Student: The target is a DUF559 domain-containing protein from Brevundimonas: MPDGISYTRAKAMRRVMTPPEARLWACLRGSRFRNLKYRRQHPVGPYILDFYCAAARLGVEIDGMGHASDEQAAHDRRRTAWLGGQGIKVIRLRAEDVRTELDGVLTFIGEAVRARLRD

The starting minibinder is: GKEERFKERIRRFKKKAEKLIEMAKKKGGKKLSLSDLAKLAFKLNLDDFTFHFVKEAFKEIRK

The two are predicted to dock like this:
């Protein structure tokens, strides 16, 4: 690909989303949710956020793996702490809640954004 | 095992949910929207499962 920007976008768009990721993204894309831009698969340091709102410095992640191991929990805590040191708040959503309680999830994201922008 | 960890998480969840519900009752009780409860939860700096707590608290105050 001769165009670096096009290559990057094409590669990101070809990553397969899980069903709950696709459902949430349909609501967030194109600044549809409260007129704020979200990005998908946003890189920050050693991590990639499922969704990121730069205006609010808010990451939104969907936990599709459940609560398997202590190793995963420790990794998630390290990830959250590192991102917090960068001024980025991360909220984690259960995949089941995105599937069955989408309106409530969107309300919750909206309040997270509002809390971030208020200060 | 896993069942004991699950029971401990439920007990911690109950404590956090009770704090949210207590604050909600002072601020308007059944009249509070899901959005109002989310505001309270963020004010309390709840952990990664904050939406789950808000959802359960909303159900509880509307009983």
């Amino acid at each position: 690909m001769p165009d670096g920007i096009s290559y990057t976008r094409a590669k990101a768009m070809r990553r397969v989303m899980t069903p709950p990721e696709a459902r949430l993204w349909a609501c967030l894309r194109g600044s549809r949710f409260r007129n704020l831009k979200y990005r998908r698969q946003h890189p920050v340091g050693p991590y990639i956020l499922d969704f990121y709102c730069a205006a609010a410095r808010l990451g939104v992640e969907i936990d599709g793996m459940g609560h398997a191991s202590d190793e995963q929990a420790a990794h998630d805590r390290r990830r959250t702490a590192w991102l917090g040191g960068q001024g980025i708040k991360v909220i984690r959503l259960r995949a089941e809640d995105v599937r069955t309680e989408l309106d409530g999830v969107l309300t919750f994201i909206g309040e997270a954004v509002r809390a971030r922008l208020r200060d | 095992g896993k069942e004991e960890r699950f029971k401990e998480r439920i007990r911690r969840f109950k404590k956090k949910a009770e704090k949210l519900i207590e604050m909600a009752k002072k601020k308007g009780g059944k009249k509070l929207s899901l959005s109002d409860l989310a505001k309270l939860a963020f004010k309390l700096n709840l952990d990664d499962f904050t939406f789950h707590f808000v959802k359960e608290a909303f159900k509880e105050i509307r009983k």

How does it sit?

Tutor: Its second helix lays Leu34, Ser35, Ala38, Lys39 and Phe42 along the target helix bearing Gly104, Phe108 and Glu111. From its third helix, Phe51 and Val54 also meet Phe108, while Lys55 pairs with target Asp97. All structures and effects here are computed, not measured. Each round changes the template, the best binder so far.

Student: Is F51Y a gain, a loss or neutral?

Tutor: A predicted loss. Phe51 nestles among target Asp97, Glu101, Gly104, Val105 and Phe108. Tyrosine leaves the pose uncertain, perhaps because its hydroxyl crowds that site.

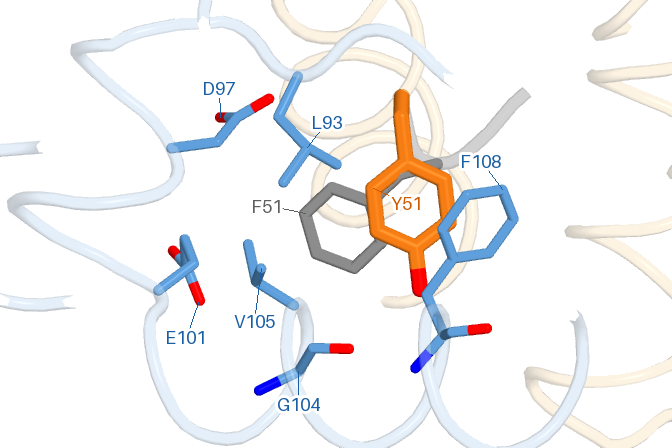
F51Y overlaid on the earlier pose near target Gly104 and Phe108, with the old side chain gray, the new orange and the target blue. In every panel, a dashed line is a polar contact in that particular model; the discussion ignores those that don't recur across predictions.

Student: Do K39R and F51Y together improve recognition?

Tutor: No, predicted recognition worsens. Lys39 rests against target Glu111, which arginine could suit, but the pose is again unreliable. F51Y alone already does that.

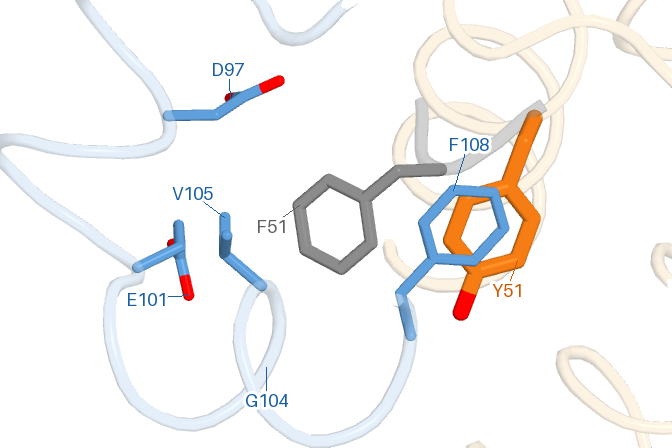
F51Y overlaid on the earlier pose beside target Asp97, Val105 and Phe108.

Student: Is S35K with K39R better, worse or the same?

Tutor: Better, as predicted, and it becomes the template. Lys35 trades serine's hydrogen bond to target Glu111 for contact with Thr107 as well as Glu111. Arg39 forms a salt bridge with Glu111, despite the target's positive Arg114 nearby. Either longer side chain could be helping.

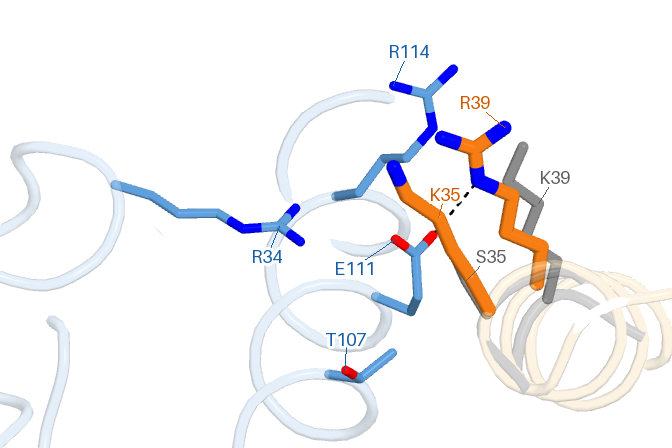
S35K and K39R with target Thr107, Glu111 and Arg114.

Student: How would binding shift with R39D and T50S?

Tutor: It is predicted to stay about level, so the template stands. Asp39 bridges to target Arg114 and Arg118 but sits near like-charged Glu111, apparently swapping one compromise for another. In the loop, Thr50 grazes target Arg92 and Phe108, while Ser50 settles against Arg92.

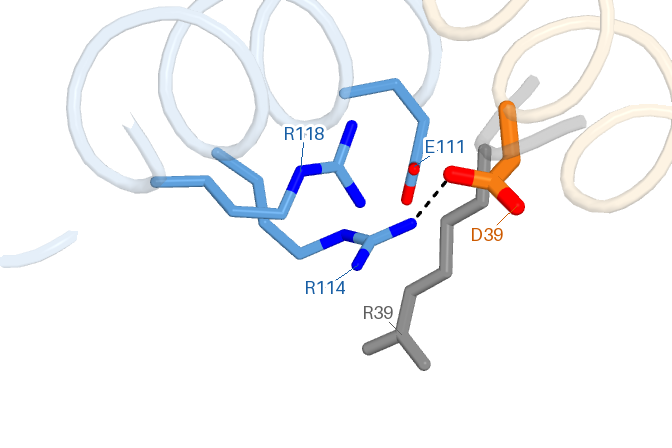
R39D among target Glu111, Arg114 and Arg118.

Student: Do R9F and F51Q weaken binding?

Tutor: Yes, in the prediction. Arg9, in the first helix, has no stable target contact, so replacing Phe51's buried ring with polar glutamine is the likelier cause. The variant cannot be placed reliably.

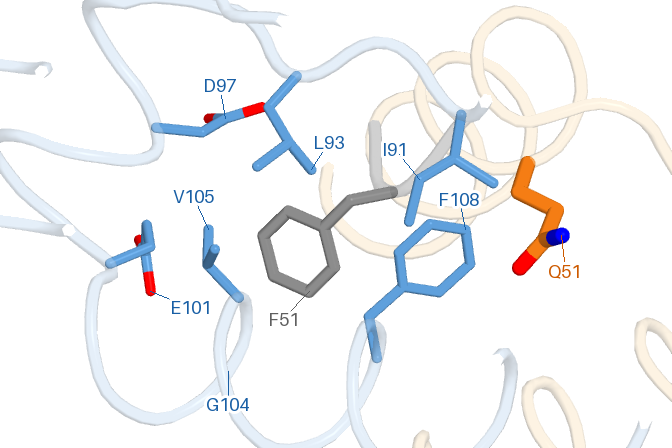
F51Q overlaid on the earlier pose near target Gly104, Val105 and Phe108.

Student: How would you label R9N with A38G?

Tutor: A large predicted loss, with no dependable pose. Ala38 lies against target Glu111; glycine removes its methyl group and may loosen the second helix. Arg9 could also matter to the fold.

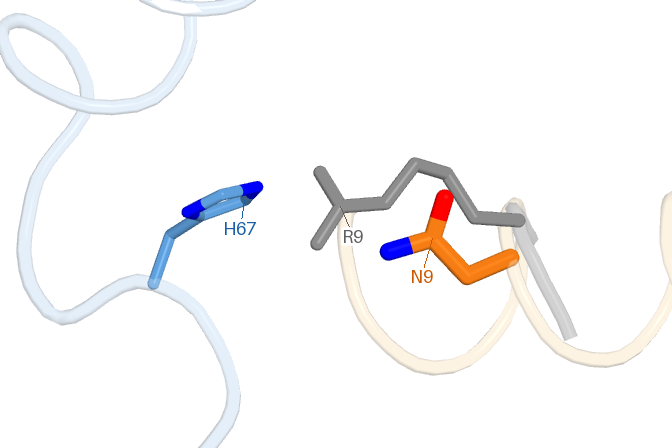
R9N overlaid on the earlier pose near target His67.

Student: Is recognition improved by R39W and F42R?

Tutor: No, it is expected to worsen, and the placement is uncertain. Tryptophan cannot keep Arg39's salt bridge, and arginine brings charge where Phe42 covers target Phe108, Ala112 and Ala115, a nonpolar patch.

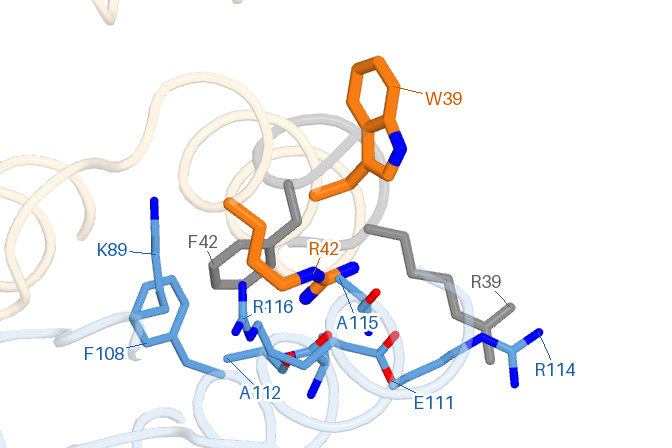
R39W and F42R overlaid on the earlier pose by target Phe108, Glu111 and Ala115.

Student: How does K35L with F51H compare with the template?

Tutor: Far worse in the model, which finds no convincing arrangement. Leucine removes Lys35's charge beside target Glu111, and histidine is smaller and more polar than Phe51, plausibly a poor match for Val105 and Phe108.

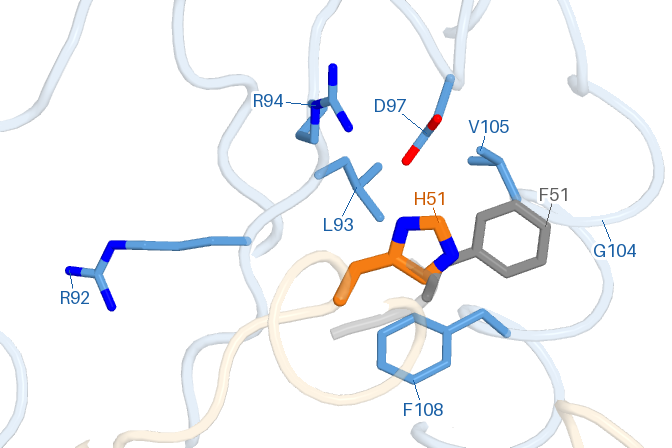
F51H with target Asp97, Val105 and Phe108.

Student: What would R39K and F49K do to binding?

Tutor: It is predicted to weaken sharply, and the pose becomes doubtful. Lysine keeps position 39's charge but may pair less well with target Glu111. Loop residue Phe49 only brushes target Phe108, so the contacts hardly explain a drop this large.

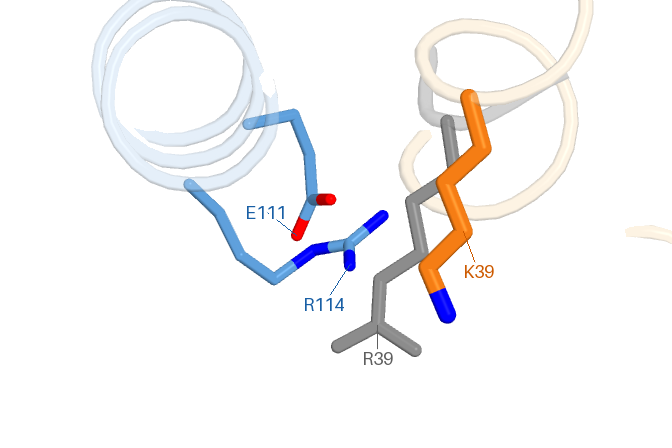
R39K near target Glu111 and Arg114.

Student: Is binding weakened by L34F and R62N?

Tutor: No, predicted binding strengthens greatly, and both carry forward. In the template, Leu34 touches only target Gly104; Phe34 spans Gly104, Thr107 and Phe108. Glycine's lack of a side chain probably leaves room for the ring. Position 62 makes no steady contact either way, though its share isn't isolated.

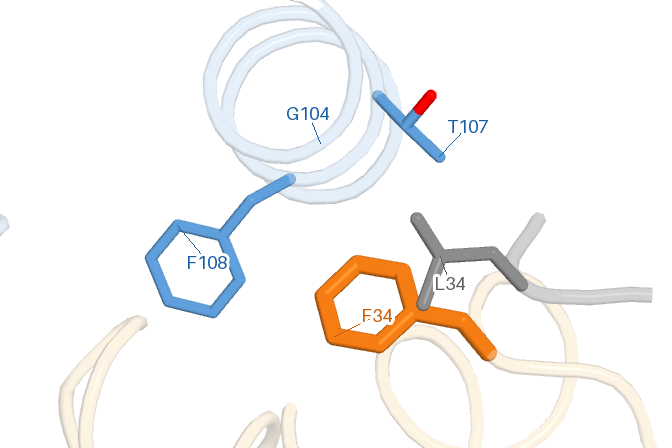
L34F against target Gly104, Thr107 and Phe108.

Student: Gain, loss or neutral for K27R?

Tutor: A predicted gain, which joins the template. Neither side chain at this loop position holds a target contact, so the interface offers no explanation.

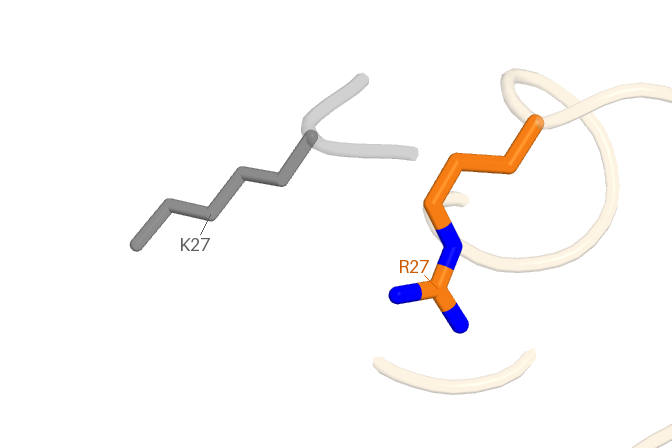
K27R, with the old binder overlaid on the new pose and no target residue close enough to draw.

Student: Do K35A and F53D give better recognition?

Tutor: No, computed recognition falls. Alanine scarcely reaches target Thr107 and Glu111, which Lys35 covers, and Phe34 slips off Phe108, although binder Arg5 gains a salt bridge to target Asp70. Position 53 stays off the interface, but aspartate might unsettle the third helix.

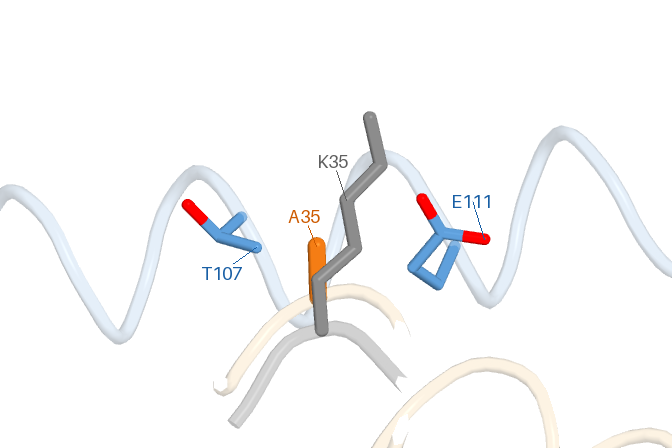
K35A beside target Thr107 and Glu111.

Student: Better, worse or the same with K35M and F51E?

Tutor: Far worse by prediction, without a trustworthy pose. Methionine lacks Lys35's charge, and glutamate replaces Phe51's ring with a negative group near target Asp97 and Glu101, where repulsion is likely.

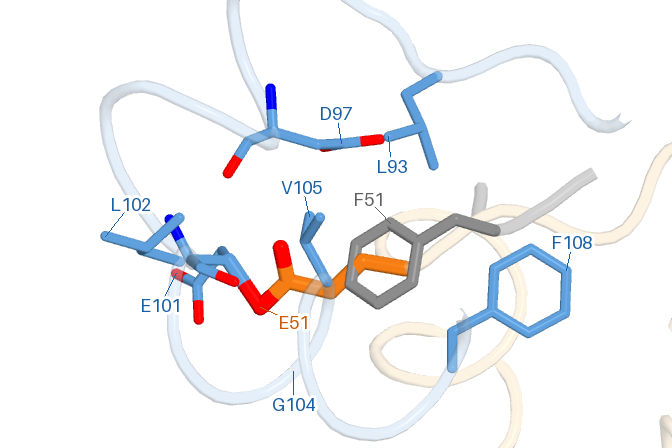
F51E among target Asp97, Glu101 and Phe108.

Student: How would binding respond to F34A?

Tutor: It is expected to weaken greatly. Alanine loses the ring's hold on target Gly104, Thr107 and Phe108, and Arg39 no longer leans on target Arg114. A new bridge from Lys55 to target Glu101 doesn't compensate. This single change shows how much the model relies on Phe34.

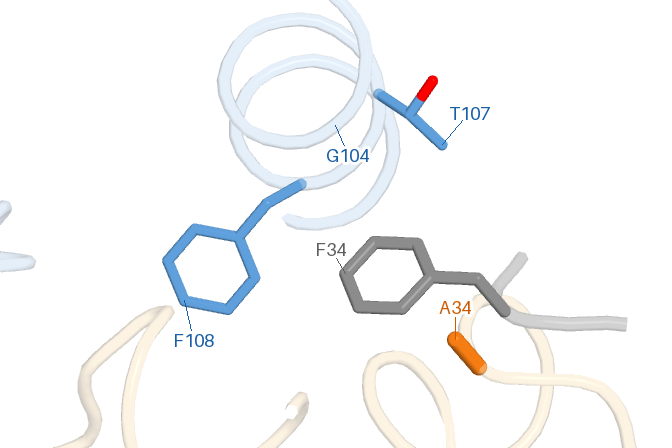
F34A facing target Gly104, Thr107 and Phe108.

Student: Do F49L and F51W weaken binding?

Tutor: Yes, markedly, in the prediction. Leu49 still meets target Phe108, and Trp51 keeps Phe51's neighbors while adding a hydrogen bond to Gly104's backbone. Binder Asn45 also bonds to target Lys89. Yet Phe34 loses Gly104, so the bulkier tryptophan may be displacing it, though Leu49 could contribute.

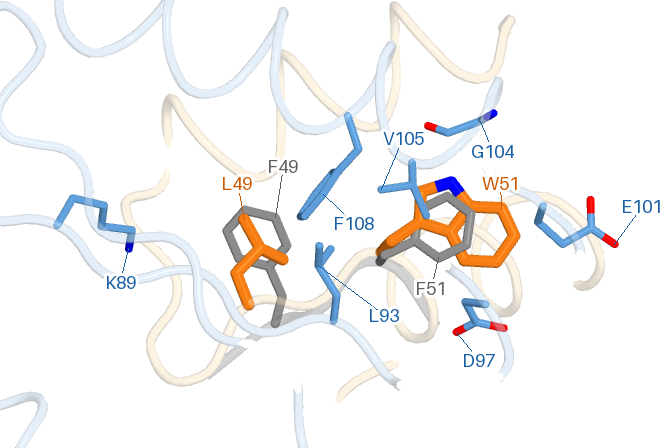
F49L and F51W with target Lys89, Gly104 and Phe108.

Student: Which label fits H52Q?

Tutor: Neutral, by prediction, so histidine stays. His52, in the third helix, touches and hydrogen-bonds to target Arg94. Glutamine still touches Arg94 but bonds to Asp97, and Lys55 gains a bridge to target Glu101. It looks like an even polar exchange.

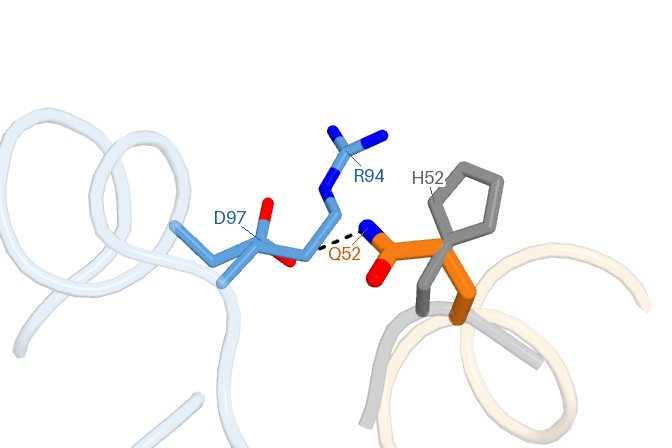
H52Q between target Arg94 and Asp97.

Student: Does recognition improve with A38Q and F51Q?

Tutor: No, predicted recognition is far worse. The binder adopts a different pose, where neither glutamine keeps a target contact. Position 38 may lack room against target Glu111, and position 51 again loses its ring.

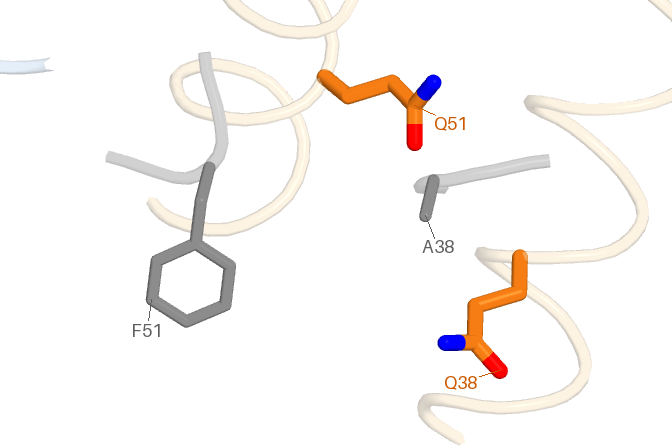
A38Q and F51Q, with the old binder overlaid on the new pose and no target residue close enough to draw.

Student: Which design is best overall?

Tutor: The one carrying K27R, L34F, S35K, K39R and R62N. Its modelled interface is confident, and its predicted binding is far better than the start's: GKEERFKERIRRFKKKAEKLIEMAKKRGGKKLSFKDLARLAFKLNLDDFTFHFVKEAFKEINK

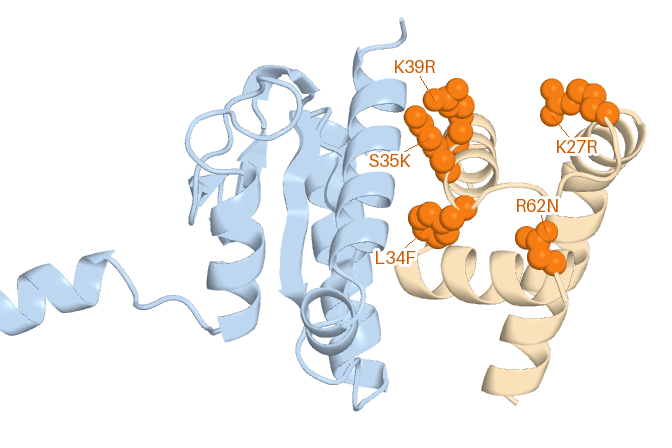
The final complex, with the target pale blue, the binder pale orange and side chains that differ from the start as orange spheres.

Student: What does this target want from a binder?

Tutor: The predictions favor phenylalanines at binder positions 34, 42, 49 and 51, gathered around target Phe108. The evidence is clearest at 34, where alanine fares badly, and at 51, where every variant with a replacement loses. Positions 42 and 49 are only tested in pairs.

Along target Glu111, they favor lysine at 35, alanine at 38 and arginine at 39, though aspartate at 39, paired with Ser50, does about as well. At the edge, histidine or glutamine at 52 and lysine at 55 meet target Arg94, Asp97 and Glu101.

They argue against shrinking 34, changing the size of 38, putting charge into the aromatic cluster, or adding bulk or polarity at 51, even when that brings a new hydrogen bond.